User: How can an antibody grip a surface where exposed hydrophobic strands lie among lysines, arginines and acidic side chains? The target is an Lrp/AsnC family transcriptional regulator from the TACK group of archaea.

Target: METGYILFSLKPGQKKDFILRIRKVKHVKEARLVLGNWDAIAKVEAEDVKELEKVFFNNIDKIPGLASSRLYIKACPRTRK

Starting antibody Fv: VH: QVQLVQSGAEVKKPGSSVKVSCKASGGLLRDDTISWVRQAPGQGLEWMGWIFPIFDLTNYAQKFQGRVIITADESSNTAYMELNSLKSEDTAVYYCAKNAEFKDSDGEPVLYFAMDIWGQGTMVTVSS VL: DIVLTQTPLSLPVSLGDQASISCRSSQSLVDSDGNTLLHWYLQKPGQSPKLLIYKVSNRESGVPDRFSGSGSGTDFTLKISRVEAEDLGVYFCSQSLNTPNITFGAGTKLELK

Co-folded model of the target and the binder:
Amino acid sequence: METGYILFSLKPGQKKDFILRIRKVKHVKEARLVLGNWDAIAKVEAEDVKELEKVFFNNIDKIPGLASSRLYIKACPRTRK
Amino acid sequence: QVQLVQSGAEVKKPGSSVKVSCKASGGLLRDDTISWVRQAPGQGLEWMGWIFPIFDLTNYAQKFQGRVIITADESSNTAYMELNSLKSEDTAVYYCAKNAEFKDSDGEPVLYFAMDIWGQGTMVTVSS
Amino acid sequence: DIVLTQTPLSLPVSLGDQASISCRSSQSLVDSDGNTLLHWYLQKPGQSPKLLIYKVSNRESGVPDRFSGSGSGTDFTLKISRVEAEDLGVYFCSQSLNTPNITFGAGTKLELK
């Protein structure tokens, strides 16, 4: 199981529609709206890195209202006490 | 209502490290963004960084990049700030604070990174 | 980095006075949706800072209506219509537009003459 995080910048006025669309995408586990330099954050999980990249490029990066996005792939699960 | 309780005061020597804890109660830390802010005696406020535990996502102020490590432990509902290579100039009160959110017209929470709930502060003194 | 310049740095008052504190940003604090990300905090003596006003003019819960915030773009003002003893302390403005580098003004100390 691999985890990725995506930061989004959105076109003006697109936050409401975008958050609804991103939450319907397969493998998206969490999504939140923010104010500032980024407009939204999503967490994605898949069996491997190739599947994460496919979800990102085929489903997420094509969502209307997106100005830019950046996928970060976590190589290891987060572990803290 | 979320409350933040920090670990006690520490006296450190130059070159050492300090790790301050920030335990949340009345809510789950994983759902919040936690900032760390410091204040040297008689001085203003200086933002150090934040963590969004559910995403394991951190942002650090450029001044502290490379010296600060902010973490969260969801099982203990506690955030941590570790500052390495301490100098006398690092003598300050260190605060953790929850970043605020508002609900939009559809009830959707939106984070805006003001700090609405603060810990009591932890004095860290760096002296030879 | 976005620099916030507060004036004055010290504001001596008598109880009952009006008080006005200025915060000027080195760049606009307006995001793409028109939100202005300027906030005000009060730190009373011996206490942690507390959020007073968020997004220019919105009072945090429990903040008296004698506090008001205003401004646009780069110039912001916090006003206190009638200063009370509990209002004494240091006021900080803060911006959250550039989240990799959240910044504070240097503070304005509201103190008795």

Model: It has to cover nonpolar patches without stranding charges or backbone groups away from water. Every structure and binding effect here is computed, not measured. Numbering is sequential along each chain; antibody residues are marked heavy or light, and unmarked ones are the target's.

User: Trial 1 makes heavy I54V, heavy L111P and light P100D. Heavy I54 touches E30, heavy L111 forms backbone hydrogen bonds with L33 and L35, and light P100 has no lasting contact. What happens?

Model: Predicted affinity is lower. Heavy V54 still meets E30 and light D100 grazes N37 and W38, but heavy P111 loses the bond to L33. Proline has no amide hydrogen to donate, a likely cause.

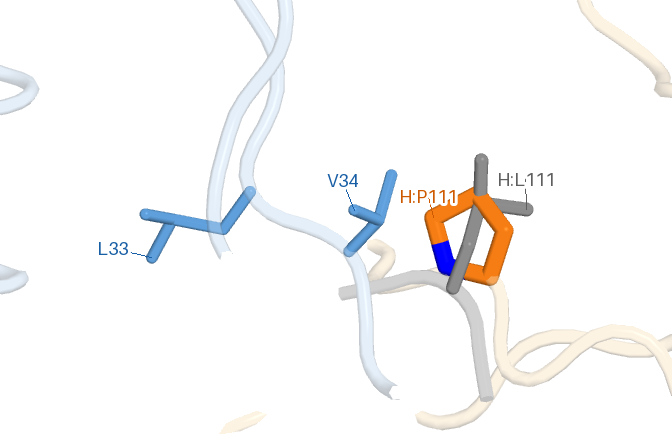
Heavy L111P beside L33 and V34, with the old side chain gray, the new one orange and target residues blue. Here and below, any dashes link polar atoms that lie close in one sampled model; a bond that most other predictions lack is treated as absent in the text.

User: Trial 2 tries heavy V110T and light L37T. The valine lies against L33, V34 and L35, the leucine against L35.

Model: The pair lowers predicted affinity. Heavy T110 keeps its neighbors, while light T37 leaves L35. Hydroxyls probably suit this greasy patch poorly.

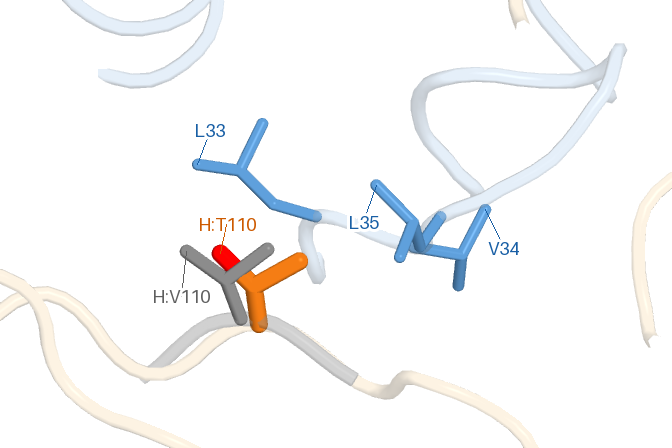
Heavy V110T with L33, V34 and L35.

User: Trial 3 combines heavy D56E, light S96H and light N98L. Originally these form a salt bridge with K74, skim L35 and G36, and hydrogen-bond to N37, respectively.

Model: Predicted affinity hardly moves, so the start remains the running best. Heavy E56 reaches both K43 and K74, and light H96 meets L35, but light L98 gives up the hydrogen bond. Gains and losses may cancel.

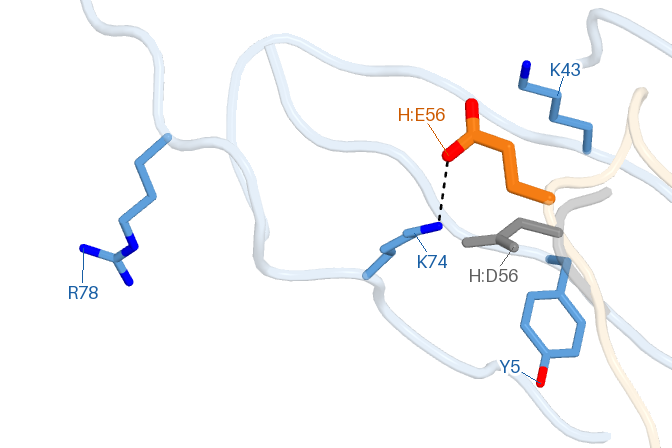
Heavy D56E with Y5, K43, K74 and R78.

User: Trial 4 pairs heavy F55W with light T99S. The phenylalanine, in CDR-H2, nestles among E30, A31, R32, I41, A42 and K43; the threonine only brushes L35.

Model: Predicted affinity falls. Heavy W55 gains a backbone hydrogen bond to Y5 but loses A42 and K43, and heavy I54 leaves E30. Light S99 grazes W38. The larger ring may fit badly.

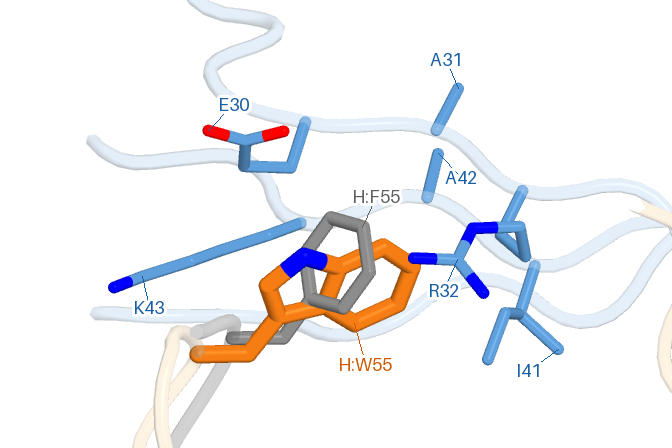
Heavy F55W among E30, A31, R32, I41, A42 and K43, with the old binder laid onto the new pose.

User: Trial 5 brings heavy D31F, heavy D106Y and heavy Y112L, at positions that graze R32, touch K16 and touch L35, respectively.

Model: Predicted affinity is higher, making this the running best. Heavy Y106 and heavy L112 keep those partners, heavy F31 makes a backbone hydrogen bond to R32, and heavy E101 gains a salt bridge with R32. Tyrosine may cover the lysine's hydrocarbon stem better, though no mutation can be credited alone.

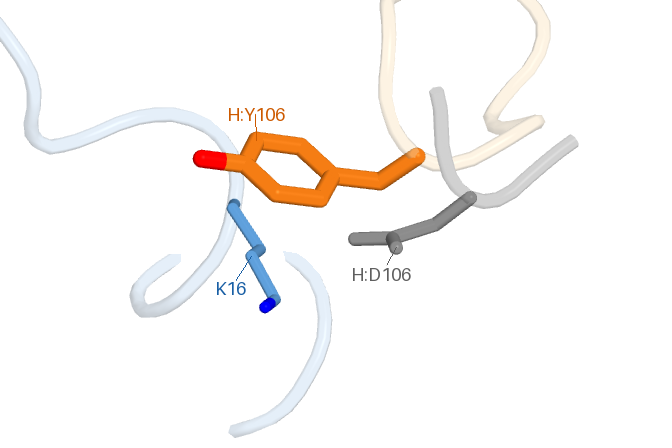
Heavy D106Y beside K16.

User: Trial 6 adds heavy F55W, heavy P109W and heavy L111I. Heavy F55 occupies its pocket, heavy P109 skims L33, and heavy L111 touches V34 while bonding to the strand.

Model: Here predicted affinity is far lower. Heavy W55 loses A31 and A42, heavy W109 finds only glancing contacts, and heavy I111 keeps its bonds and reaches R32. Pocket fit or a strained CDR-H3 could be responsible.

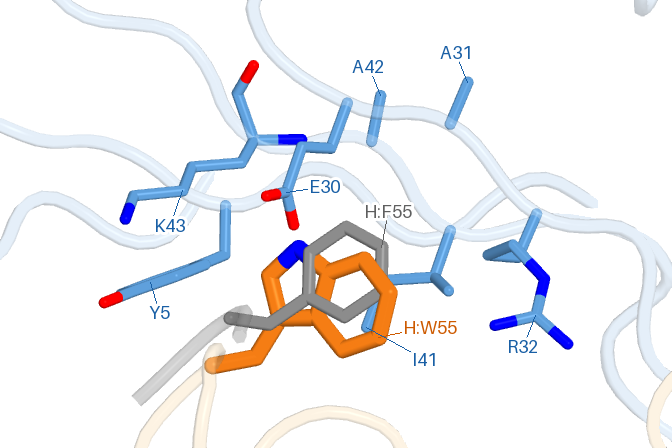
Heavy F55W with Y5, E30, A31, R32, I41, A42 and K43.

User: Trial 7 applies heavy F55W and light T99S to the running best, where heavy F55 has its usual neighbors and light T99 skims L35 through W38.

Model: The result is lower predicted affinity. Light S99 stays peripheral. Heavy W55 hydrogen-bonds to E30 but loses A42, and heavy I54 again leaves E30, suggesting crowding.

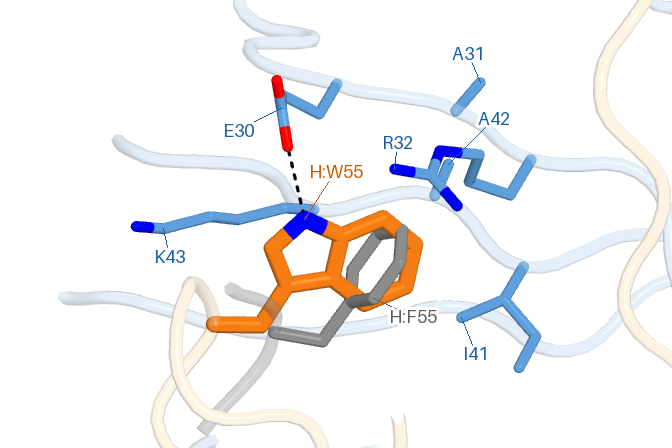
Heavy F55W with E30, A31, R32, I41, A42 and K43.

User: Trial 8 makes heavy E101W, replacing the salt bridge partner of R32, and heavy L112I, next to L35.

Model: Predicted affinity rises, and both join the running best. Heavy W101 rests against R32, while heavy I112 keeps L35. An indole can stack with arginine and costs less to desolvate than a carboxylate, though the isoleucine may also contribute.

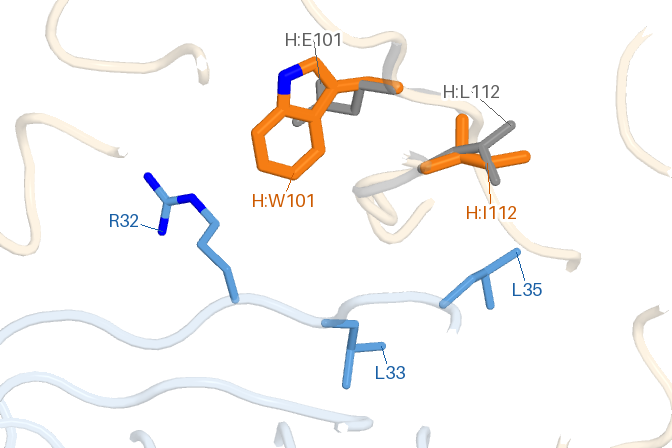
Heavy E101W and heavy L112I with R32, L33 and L35.

User: Trial 9 tests heavy F31W, heavy F102Y and heavy L111N. The old residues graze R32, touch L35, and cover V34 while bonding to the strand, respectively.

Model: Predicted affinity drops sharply. Heavy W31 meets R32, but heavy Y102 loses L35. Heavy N111 keeps the backbone bonds yet puts an amide against V34. Added polarity around this patch is a plausible cost.

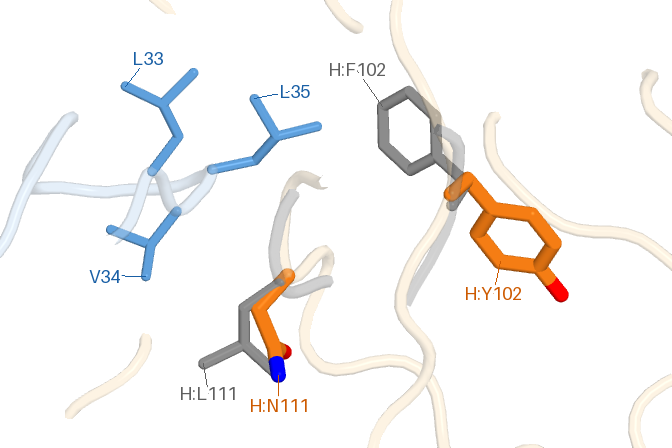
Heavy L111N and heavy F102Y with L33, V34 and L35.

User: Trial 10 combines heavy F55W, heavy P109W and light T99S. Heavy F55 fills its pocket and makes a backbone hydrogen bond to K74; the others lightly touch L33 and the region around G36.

Model: Predicted affinity is much lower. The modelled placement is too uncertain for contacts to explain why.

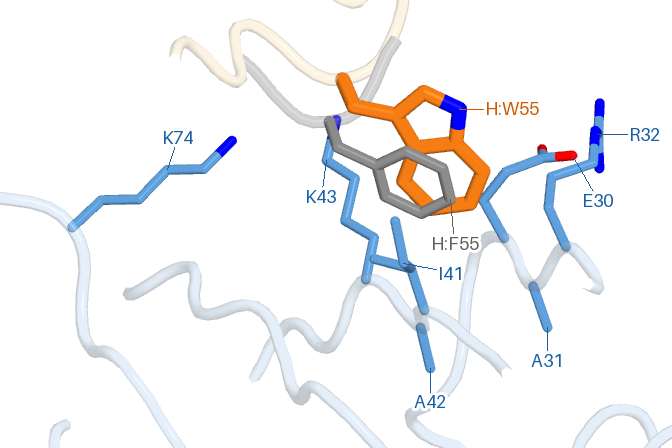
Heavy F55W with E30, A31, R32, I41, A42, K43 and K74, the variant laid onto the earlier design's pose.

User: Trial 11 uses heavy F102I, heavy V110M and light L97T. Both heavy residues touch L35, the valine also L33 and V34; light L97 lies against G36 and N37, bonding to the latter's backbone.

Model: Predicted affinity is about level, so the running best stands. Heavy I102 keeps L35, heavy M110 keeps L33 and L35, and light T97 retains the backbone bond. The heavy positions seem to tolerate other hydrophobic shapes.

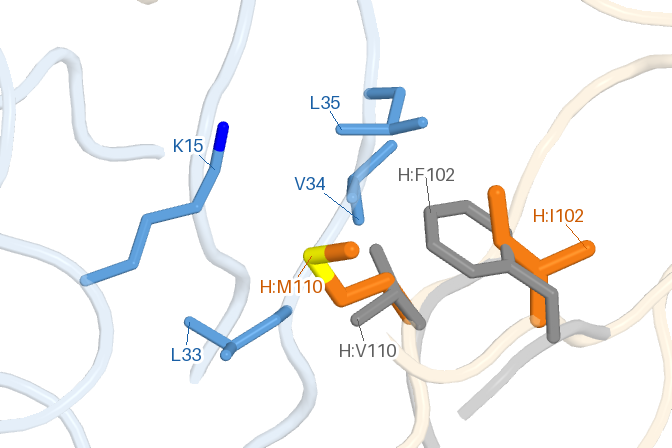
Heavy V110M and heavy F102I with K15, L33, V34 and L35.

User: Trial 12 makes light T99S and light P100K in CDR-L3, where both old residues just brush W38.

Model: This gives higher predicted affinity and a new running best. Light S99 hydrogen-bonds to W38, heavy F113 now meets W38, and light K100 makes only faint contacts. Serine formed no such bond in earlier trials, so removing proline may let the loop settle differently.

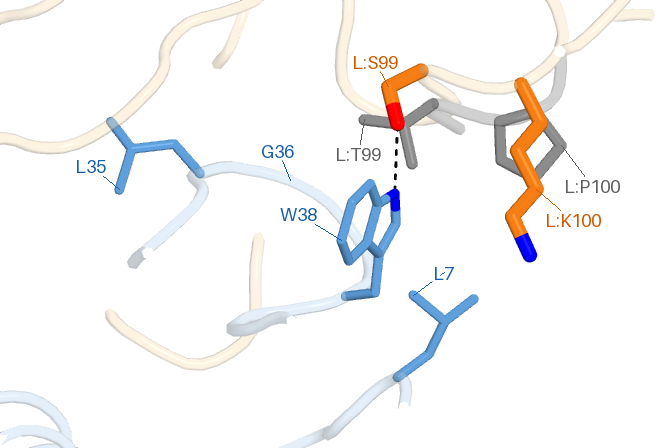
Light T99S and light P100K with L7, L35, G36 and W38.

User: Trial 13 tries heavy A100G, which starts without steady contact, and heavy E108D, where glutamate touches I19 and L33 and pairs with R23.

Model: Predicted affinity is essentially unchanged, and neither is kept. Heavy D108 loses L33 but holds I19 and the salt bridge, so charge may matter more than length.

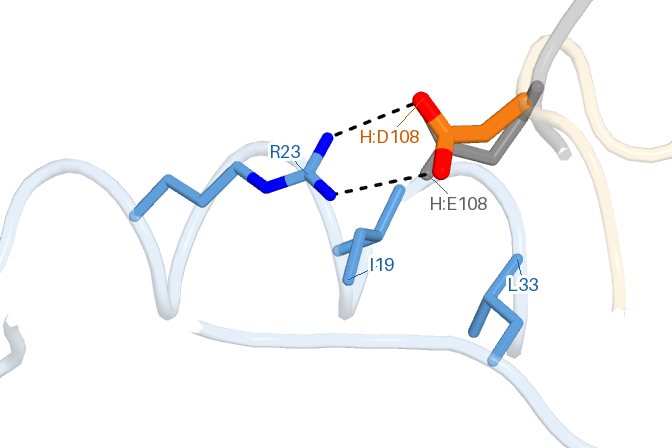
Heavy E108D with I19, R23 and L33.

User: Trial 14 combines heavy F55W in the pocket, heavy L111I over V34, and heavy A114V, at a position clear of the target.

Model: A large fall in predicted affinity follows. Heavy W55 turns toward Y5, losing A31 and A42; heavy I111 trades V34 for R32; heavy V114 stays clear. Heavy W50 and heavy F113 lose W38, suggesting wider disruption.

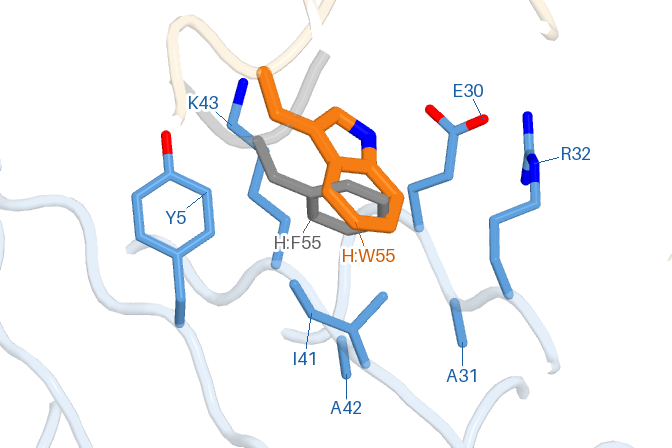
Heavy F55W with Y5, E30, A31, R32, I41, A42 and K43.

User: Trial 15 takes just heavy F55W and heavy L111I, from the same pocket and strand contacts.

Model: Predicted affinity is again far lower, so heavy A114V is not needed for such a loss. Heavy W55 loses A31, heavy I111 loses V34, and heavy W101 leaves R32. Both replacements may fit poorly.

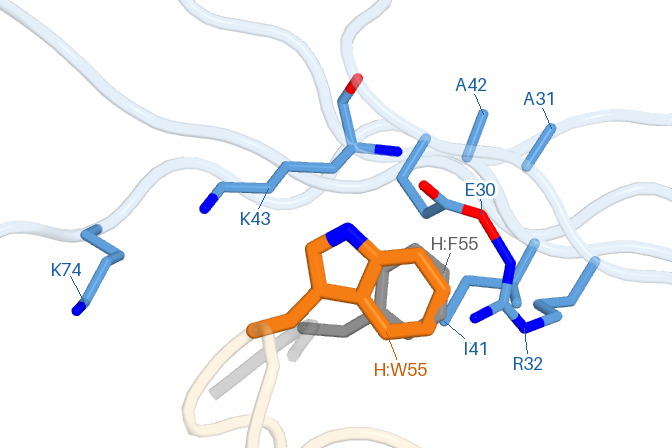
Heavy F55W with E30, A31, R32, I41, A42, K43 and K74.

User: Trial 16 pairs heavy P109W, where proline skims L33, with heavy L111I, where leucine covers V34 and bonds to L33 and L35.

Model: Predicted affinity ends up much lower. Those contacts all persist, so they do not explain it. Losing proline's rigidity or adding a β-branch might strain the loop.

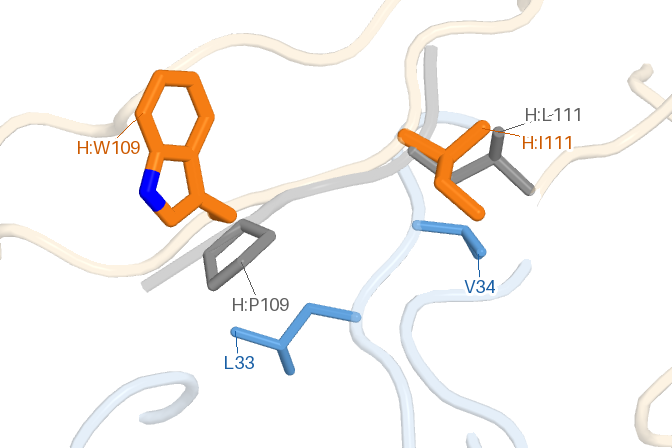
Heavy L111I and heavy P109W with L33 and V34.

User: Which design is best overall, and what does this target want?

Model: The design from trial 12, whose predicted affinity is far higher than the start's, with a confidently modelled interface. It carries heavy D31F, heavy E101W, heavy D106Y, heavy Y112I, light T99S and light P100K.

Final design: VH: QVQLVQSGAEVKKPGSSVKVSCKASGGLLRFDTISWVRQAPGQGLEWMGWIFPIFDLTNYAQKFQGRVIITADESSNTAYMELNSLKSEDTAVYYCAKNAWFKDSYGEPVLIFAMDIWGQGTMVTVSS VL: DIVLTQTPLSLPVSLGDQASISCRSSQSLVDSDGNTLLHWYLQKPGQSPKLLIYKVSNRESGVPDRFSGSGSGTDFTLKISRVEAEDLGVYFCSQSLNSKNITFGAGTKLELK

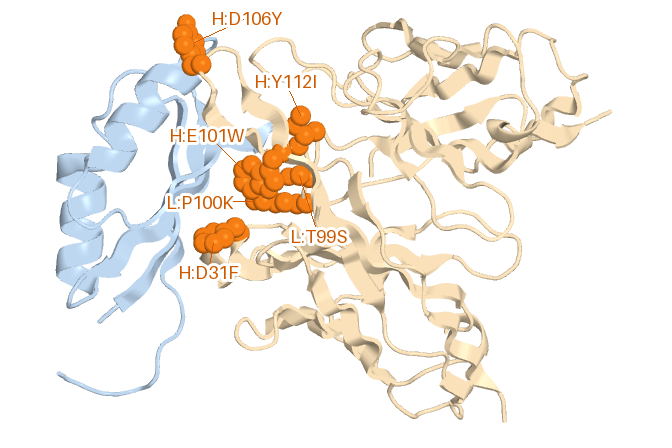
The whole final complex, target pale blue and binder pale orange, with side chains that differ from the start as orange spheres.

The predictions favor a hydrophobic CDR-H3 along L33 to L35, with heavy L111 pairing backbones and heavy V110, heavy I112 and heavy F113 covering side chains. They favor phenylalanine at heavy 55, aromatics at heavy 101 and heavy 106 against R32 and K16, and light S99 bonding to W38 with light K100 beside it. Either acid appears to serve at heavy 56 and heavy 108, facing K74 and R23.

They disfavor tryptophan at heavy 55 or heavy 109, proline, asparagine or isoleucine at heavy 111, and added hydroxyls around L35. Each of these appears only alongside other mutations, so the individual blame is inferred.